# Recognition of DsrE by a Minibinder

A tryptophan on the last strand of the sulfur reduction protein DsrE offers its broad indole ring to a 93-residue minibinder. Beside it lie a largely nonpolar helical surface and a patch containing acidic residues. All structures and binding outcomes described here are computed predictions, with no experimental measurements behind them.

Target: MNAAPGADSGVAGTADDRPPQVVLIESQGWCAPVDAGLRRDAVAQARAGRAVLMYLIEDACVLARPGSDAALDELRQAGGRLLVDRFSLEQRGLAGIPLAPGARVADMDELAELVVRPDIQVVWH

Starting binder: MESIKENAKKNRIKGVKIKGPISVNLFFLKLLKLVGEYSEEELLEIFKKNWDKIKSKEGRKEVAKKMIKIMEKHPALDVYKEQKEEIKEILKE

The predicted pose of the binder on its target:
């Protein structure tokens, strides 16, 4: 029988709930393919075993669609987390779109709580 | 004061446009964190309080003025001079 599992799978089949060590904020989206370096860096850090969370805001929220960016698919496969900002989606008329496997919608309060912590590296493109 | 410059280098912003409500409020939060005058709880309260007004152009201009004052008061924040110019553009809109 066909199995299409694992969209929500983390390491060992559960969601990764470690506190992130690195939060990467992507704010430029689908119209800037040359600036994919932040997403590739996220993959490299996740493959190195770091707890990585990528948060998509503003124009970058379009990257949350399935198949929109190969590096984000690789990030999930490497155990990284992908969040997309609800306000950004609503502002662009994209509320309710299908999301890439393992991505979830989040509110800016969640991002702000991470950004204020001194122990988390925050990189923003 | 010495930690502002070190923290700014560690948590760099690259190529970001500071124009939308999220980016404006988030950059403001980052500046306030760097100057070190606020606890984490106070920073979150400021962020939440600003959110409703920052959705409007007039609210973003108000926050932009505050950010410019903070950056002019703290020379260590000159690492963000490109973002400062983008913030000044908000005032012209």
């Amino acid at each position: 029988m066909n199995a299409a599992p694992g969209a929500d799978s983390g390491v060992a089949g559960t969601a990764d709930d470690r506190p992130p060590q690195v939060v990467l904020i992507e704010s430029q989206g689908w119209c800037a393919p040359v600036d994919a370096g932040l997403r590739r860096d996220a993959v490299a850090q996740a493959r190195a075993g770091r707890a990585v969370l990528m948060y998509l805001i503003e124009d970058a929220c379009v990257l949350a669609r399935p198949g929109s960016d190969a590096a984000l698919d690789e990030l999930r496969q490497a155990g990284g987390r992908l969040l997309v900002d609800r306000f950004s989606l609503e502002q662009r008329g994209l509320a309710g779109i299908p999301l890439a496997p393992g991505a979830r919608v989040a509110d800016m309060d969640e991002l702000a709580e991470l950004v204020v912590r001194p122990d988390i590296q925050v990189v923003w493109h | 004061m010495e930690s502002i410059k070190e923290n700014a280098k560690k948590n760099r912003i690259k190529g970001v446009k500071i124009k939308g409500p999220i980016s404006v409020n988030l950059f403001f939060l980052k500046l306030l964190k760097l100057v070190g005058e606020y606890s984490e709880e106070e920073l979150l309260e400021i962020f939440k309080k600003n959110w409703d007004k920052i959705k409007s152009k007039e609210g973003r201009k108000e926050v932009a003025k505050k950010m410019i004052k903070i950056m002019e008061k703290h020379p260590a924040l000159d690492v963000y001079k490109e973002q400062k110019e983008e913030i000044k553009e908000i005032l012209k809109e």

The binder's second helix lies against target Trp124, Glu58 and Val115, while its third covers target Met108, Ala112 and Val116. Each candidate carries substitutions in the binder and is compared with the parent sequence, the best design up to that point.

## 1. G15I and L29F

Binder Gly15 makes a backbone hydrogen bond to target Gln28, and binder Leu29 rests on target Ala112, Val115 and Val116. When introduced together, G15I and L29F are predicted to impair binding. The new isoleucine finds no steady partner, and the phenylalanine keeps the valines but loses Ala112. Either a disturbed loop or an ill-fitting ring could be responsible.

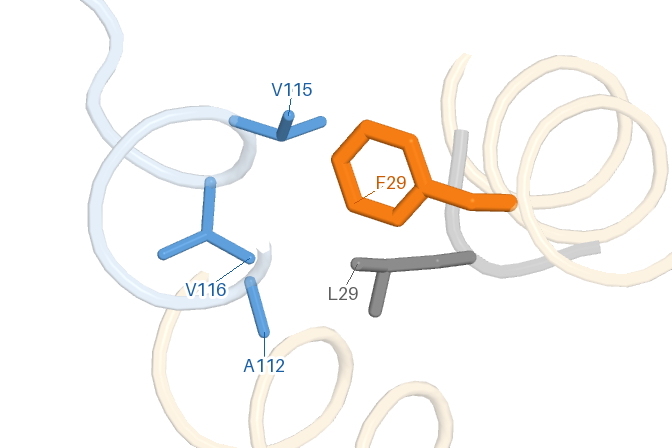
L29F beside target Ala112, Val115 and Val116, with the old side chain in gray, the new one in orange and target residues in blue. Throughout, dashed lines are the polar contacts of just the one model drawn; a bond that most other predictions lack is treated as absent in the text.

## 2. R12I and K14S

Binder Arg12 grazes target Trp124, and binder Lys14 lies against target His125. The R12I and K14S substitutions are jointly neutral with respect to predicted affinity, and neither is kept. Ile12 pairs backbone to backbone with target Val122 and Trp124 and touches Val123, while Ser14 pairs with Trp124 and retains His125. Binder Leu26 loses target Ile25, which may offset the added pairing.

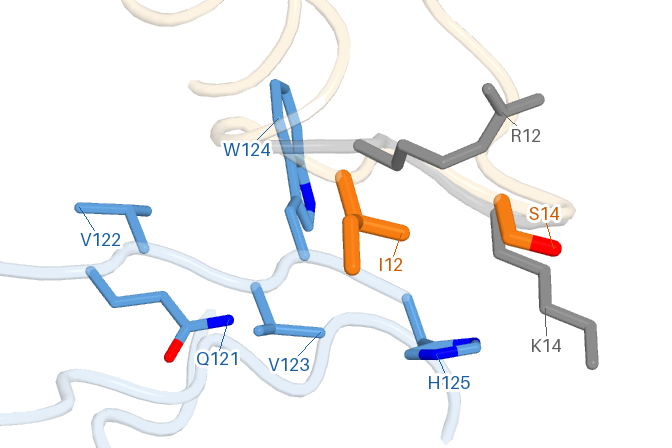
R12I and K14S along the target strand from Gln121 to His125.

## 3. G20Y and L29W

Binder Gly20 only brushes target Glu58, whereas binder Leu29 spans target Ala112, Val115 and Val116. In terms of modelled binding, G20Y with L29W makes the binder far inferior to the parent sequence. Tyr20 reaches Glu58, but Trp29 keeps only Val115, and binder Leu26 loses target Leu111 and Val115. The indole may pry the helix away, although replacing the flexible glycine could also contribute.

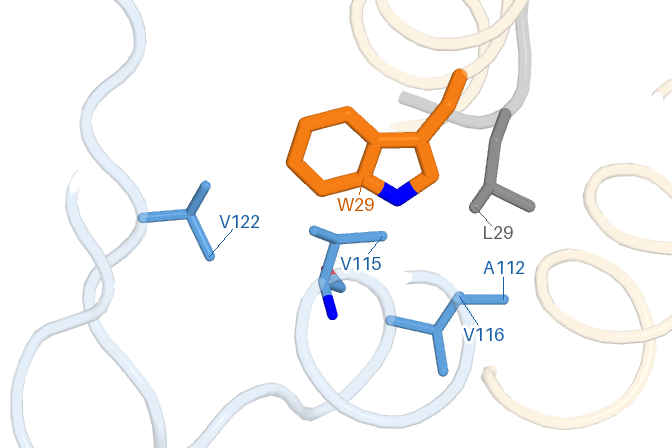
L29W near target Ala112, Val115, Val116 and Val122.

## 4. K14F and L44S

Binder Lys14 contacts target His125, and binder Leu44 covers target Ala112, Glu113 and Val116. Given K14F and L44S, the variant is expected to fall short of the parent sequence in binding. Phe14 has no lasting contact, and Ser44 scarcely reaches Val116. Both changes give up packing, so the cost cannot be assigned to either alone.

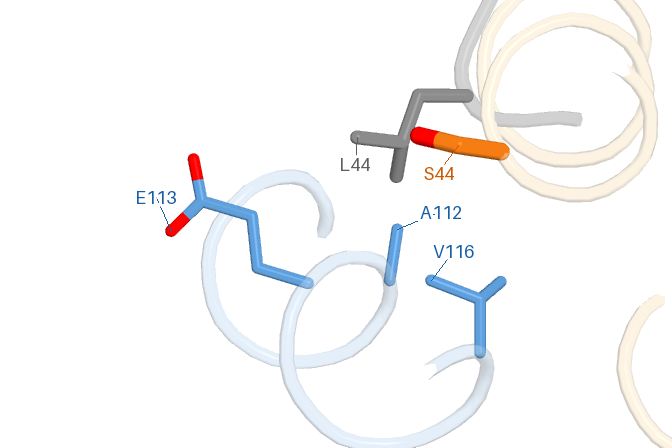
L44S opposite target Ala112, Glu113 and Val116.

## 5. S23Y

Binder Ser23 hydrogen-bonds to target Glu58 through both backbone and side chain, and sits against target Trp124. In this binder, S23Y is predicted to impair binding. The tyrosine makes only glancing contacts, the bonds to Glu58 disappear, and binder Ile13 and Val16 lose Trp124. The space probably suits a small hydrogen-bond donor, with a large ring displacing the neighboring loop.

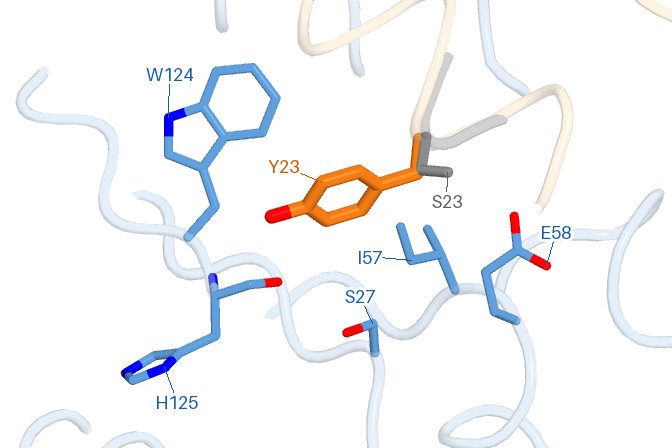
S23Y among target Ser27, Ile57, Glu58, Trp124 and His125.

## 6. L26A

Binder Leu26 nestles among target Ile25, Leu111, Val115 and Trp124. The L26A substitution sharply reduces predicted affinity. No reliable bound arrangement emerges for this candidate. A methyl group presumably cannot fill the nonpolar hollow between the target's helix and strands, leaving the binder without a central anchor.

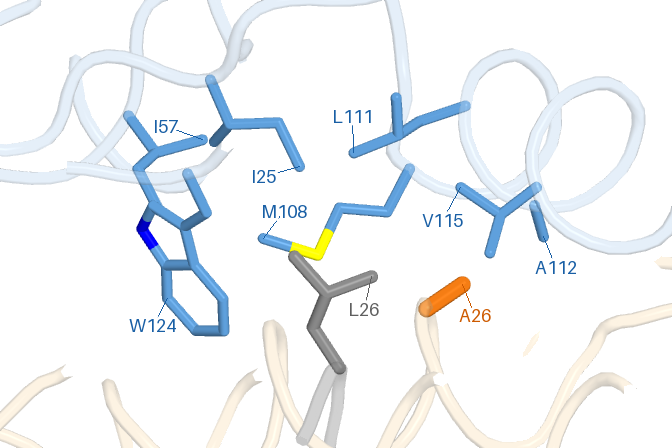
L26A amid target Ile25, Leu111, Val115 and Trp124.

## 7. R12E

Binder Arg12 has only a marginal contact with target Trp124. In terms of predicted binding, R12E makes the binder superior to the parent sequence, and it is carried forward. Glu12 pairs with the backbone of Trp124 and hydrogen-bonds to target His125. Replacing arginine may let the strand settle against the target. Pairing is no guarantee, however, since Ile12 also pairs in candidate 2, alongside K14S, without a net gain.

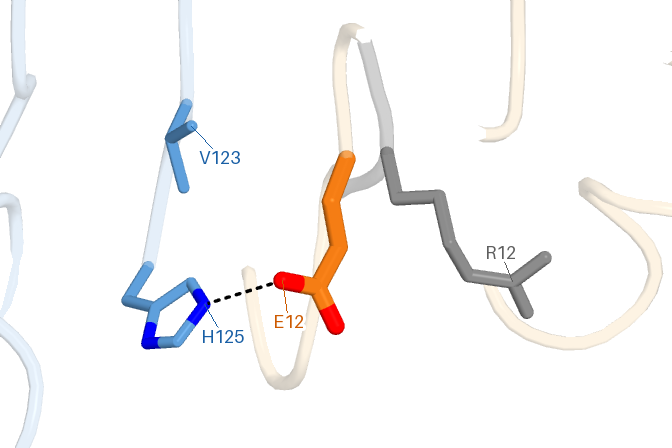
R12E beside target Val123 and His125.

## 8. L26Y

In the new parent sequence, binder Leu26 contacts target Met108, Leu111 and Trp124. Given L26Y, the variant is expected to fall far short of its parent in binding. Tyr26 touches Val115 and Trp124 as the binder shifts, and packing on target His125, Phe87 and Ala112 is lost elsewhere. Taken with L26A, this suggests a hollow that needs filling but cannot accept a rigid ring with a polar tip.

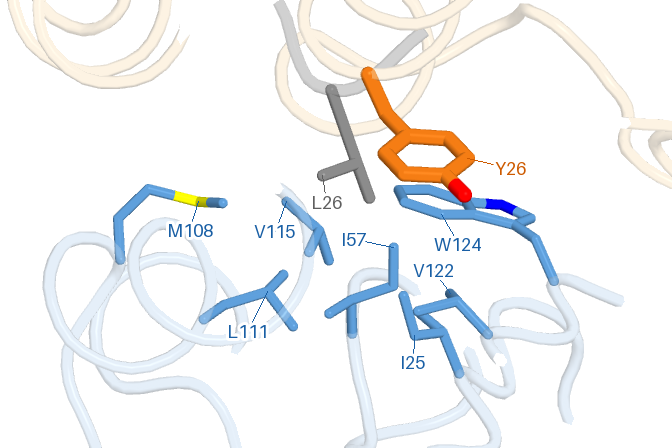
L26Y among target Met108, Leu111, Val115 and Trp124.

## 9. K30I

Binder Lys30 leans on target Val115. When introduced into this binder, K30I improves predicted binding and joins the parent sequence. Ile30 packs against target Trp124, binder Lys33 picks up Val115, and binder Glu12 extends its backbone pairing to target Val122. A branched hydrocarbon probably suits the indole's surroundings better than a flexible, charged chain.

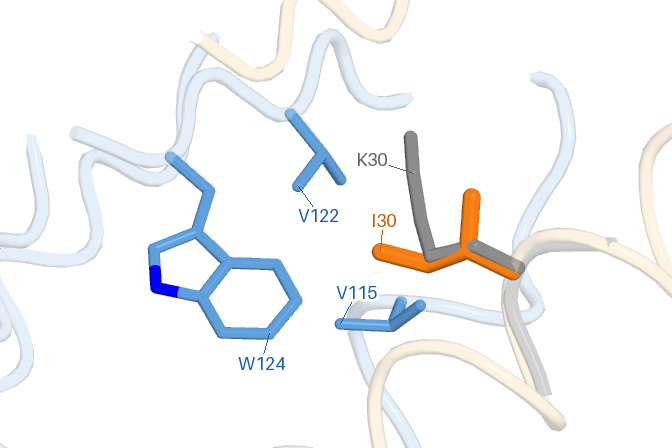
K30I near target Val115, Val122 and Trp124.

## 10. F27E and L44V

Binder Phe27 lies on target Trp124, and binder Leu44 on target Ala112, Glu113 and Val116. Together, the F27E and L44V substitutions reduce predicted affinity. Glu27 still touches the indole, while Val44 no longer reaches Ala112. A carboxylate is likely a poorer partner for tryptophan than a phenyl ring, and valine may be too short, but the effects are not separated.

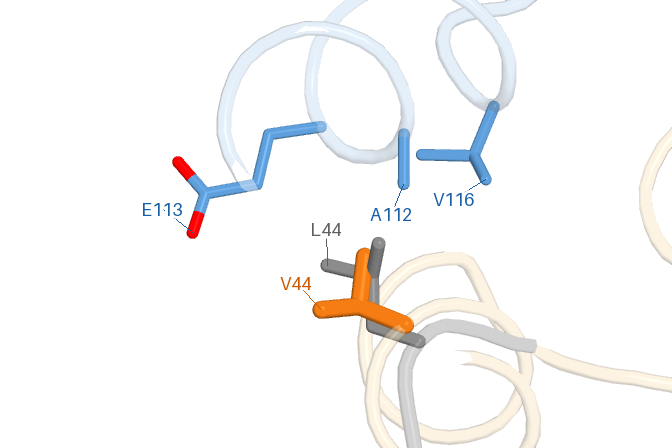
L44V facing target Ala112, Glu113 and Val116.

## 11. K10L and L43F

Binder Lys10 skims target Gln121 and Val122, and binder Leu43 packs against target Val116. In terms of modelled binding, K10L with L43F leaves the binder far inferior to the parent sequence. The complex cannot be placed with confidence, so no new contacts can be described. Crowding by Phe43 is plausible, though an effect of Leu10 is not excluded.

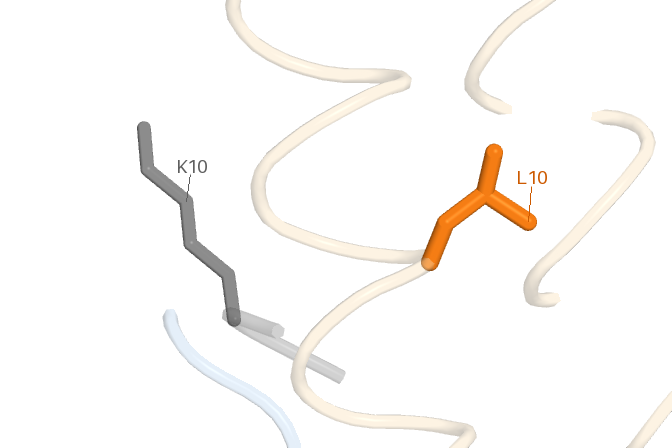
K10L, with the variant laid onto the earlier design's pose and no target residue close enough to be drawn.

## 12. I22M and L44A

Binder Ile22 touches target Ile57, Glu58, Phe87, Ser88 and Met108, while binder Leu44 covers target Ala112, Glu113 and Val116. Given I22M and L44A, the variant is expected to bind less well than the parent sequence. Met22 trades Phe87 and Ser88 for target Asp85, and Ala44 is left with a faint touch on Val116. Every candidate that shortens residue 44 fares worse, suggesting that bulk matters there, although each carries another substitution.

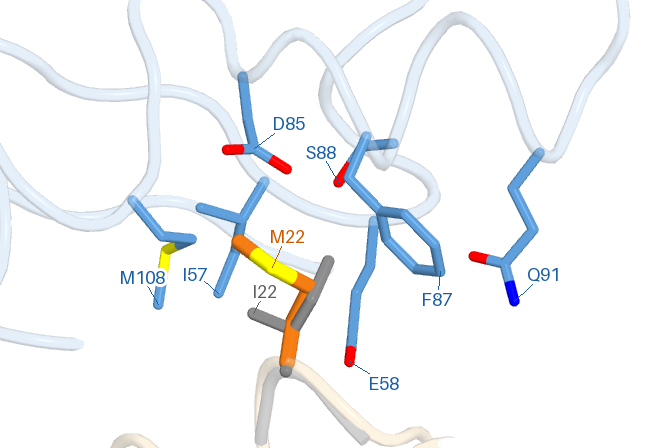
I22M surrounded by target Ile57, Glu58, Asp85, Phe87, Ser88 and Met108.

## 13. L44I

Binder Leu44 again starts out against target Ala112, Glu113 and Val116. Introduced alone, L44I has essentially no effect on predicted binding, and leucine stays. Isoleucine preserves the same contacts, so nonpolar volume appears to matter more than the position of the branch.

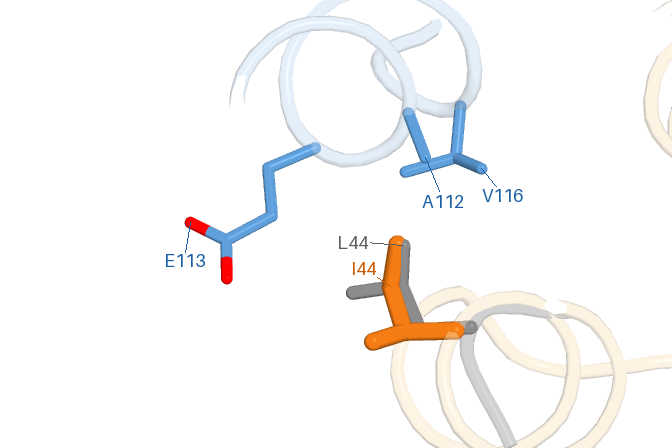
L44I against target Ala112, Glu113 and Val116.

## 14. I22Q and E86N

Binder Ile22 sits among target Ile57, Glu58, Phe87, Ser88 and Met108, whereas binder Glu86 has no steady contact with the target. The I22Q and E86N substitutions together enhance predicted affinity, and both are carried forward. Gln22 retains most of the packing and hydrogen-bonds to target Asp85, Ser88 and Gln91, while Asn86 remains uninvolved. An amide can both donate and accept hydrogen bonds, which plausibly suits this partly polar pocket, but neither change is tested alone.

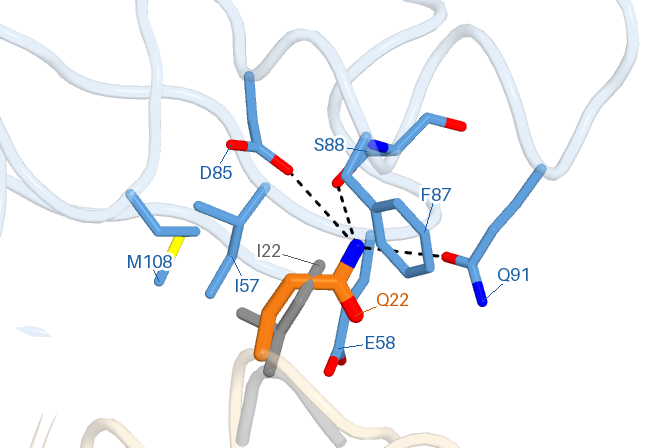
I22Q with target Asp85, Ser88 and Gln91 and the neighboring Ile57, Glu58, Phe87 and Met108.

## 15. K10Q and F47Y

Binder Lys10 now pairs with the backbone of target Val122, and binder Phe47 rests on target Met108 and Ala112. In terms of predicted binding, K10Q with F47Y puts the binder on par with the parent sequence, which is retained. Both new residues keep their predecessors' contacts, although some packing elsewhere lapses. The added hydroxyl at position 47 apparently finds no useful partner.

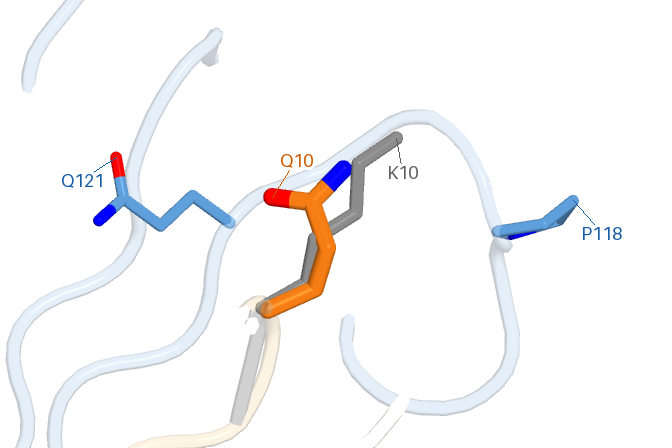
K10Q near target Pro118 and Gln121.

## 16. K10H

Binder Lys10 engages target Val122 through its main chain. Given K10H, the variant is expected to equal the parent sequence in binding, and it is not adopted. His10 makes the same backbone hydrogen bond, an interaction that needs no particular side-chain group.

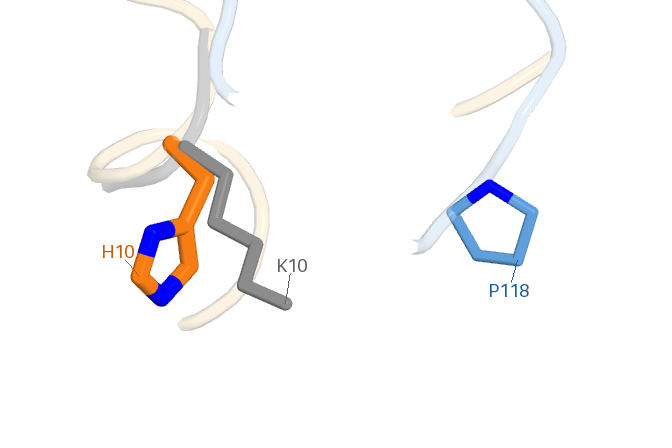
K10H near target Pro118.

## 17. E12L

Binder Glu12 pairs with the backbones of target Val122 and Trp124 and packs on Val123. In this binder, E12L has no appreciable effect on predicted binding, so glutamate remains. Leu12 reproduces all of these contacts. The earlier gain from R12E may therefore owe more to losing arginine than to acquiring a negative charge.

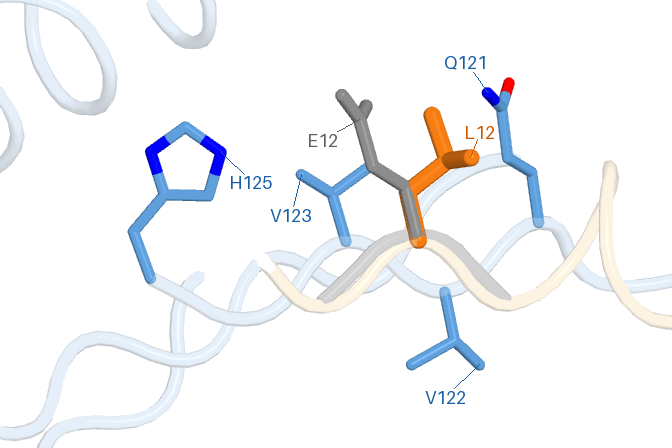
E12L alongside target Gln121, Val122, Val123 and His125.

## 18. K10Y and Q22E

Binder Lys10 pairs with target Val122, and binder Gln22 hydrogen-bonds to target Asp85, Ser88 and Gln91. The K10Y and Q22E substitutions are together neutral with respect to predicted affinity and are not kept. Tyr10 preserves the pairing. Glu22 keeps only the Ser88 hydrogen bond and gains a salt bridge to target Arg92, but lies near the like charges of target Glu58 and Asp85. Attraction and repulsion may roughly cancel.

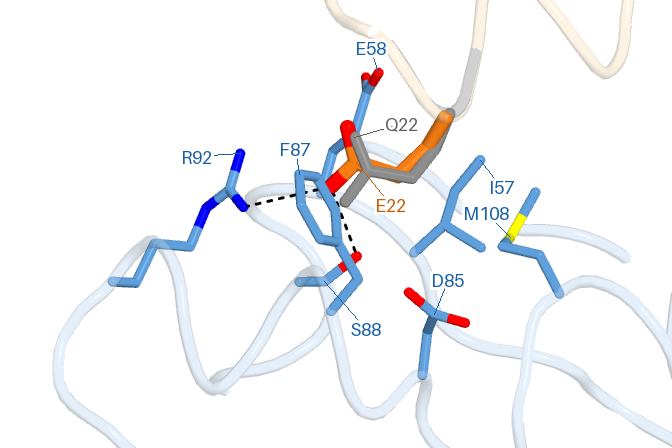
Q22E among target Glu58, Asp85, Ser88 and Arg92.

## 19. K14T and L43K

Binder Lys14 pairs with target Trp124 and rests on His125, while binder Leu43 contacts target Val116. In terms of modelled binding, K14T with L43K makes the binder far inferior to the parent sequence. Neither new residue holds a steady contact, and the binder shifts, losing hydrogen bonds to target Val122 and Gln28. A charge at position 43 may disrupt nonpolar packing, though Thr14 could also unsettle the strand pairing.

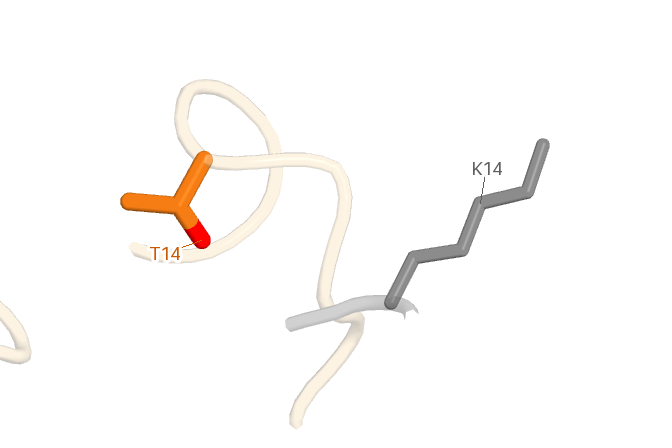
K14T, with the old binder laid onto the new pose and no target residue close enough to be drawn.

## What DsrE asks of a binder

The best design is candidate 14, which carries R12E, I22Q, K30I and E86N. It is predicted to bind far better than the starting binder, with a confidently modelled interface.

Final binder: MESIKENAKKNEIKGVKIKGPQSVNLFFLILLKLVGEYSEEELLEIFKKNWDKIKSKEGRKEVAKKMIKIMEKHPALDVYKEQKENIKEILKE

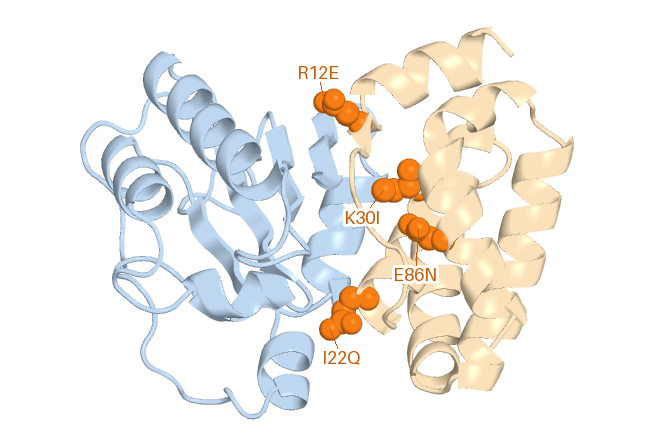
The final complex, with the target in pale blue, the binder in pale orange and side chains that differ from the start as orange spheres.

The predictions favor a closely fitted aliphatic center: leucine at binder position 26, isoleucine at 30 beside target Trp124, and leucine or isoleucine at 44 over target Ala112, Glu113 and Val116. Paired substitutions suggest, less firmly, keeping binder Gly15, Phe27, Leu29 and Leu43.

At the polar patch, the models favor a small hydrogen-bonding serine at binder position 23 facing target Glu58, and probably glutamine or glutamate at 22. Along the target's last strand, they favor backbone pairing through binder positions 10, 12 and 14. Several side chains serve at 10, and glutamate or leucine at 12, while candidates with phenylalanine or threonine at 14 lose contact there.

The changes most clearly disfavored are alanine or tyrosine at binder position 26 and tyrosine at 23. With less certainty, the predictions also argue against aromatic rings at 29, phenylalanine or lysine at 43, and short side chains at 44.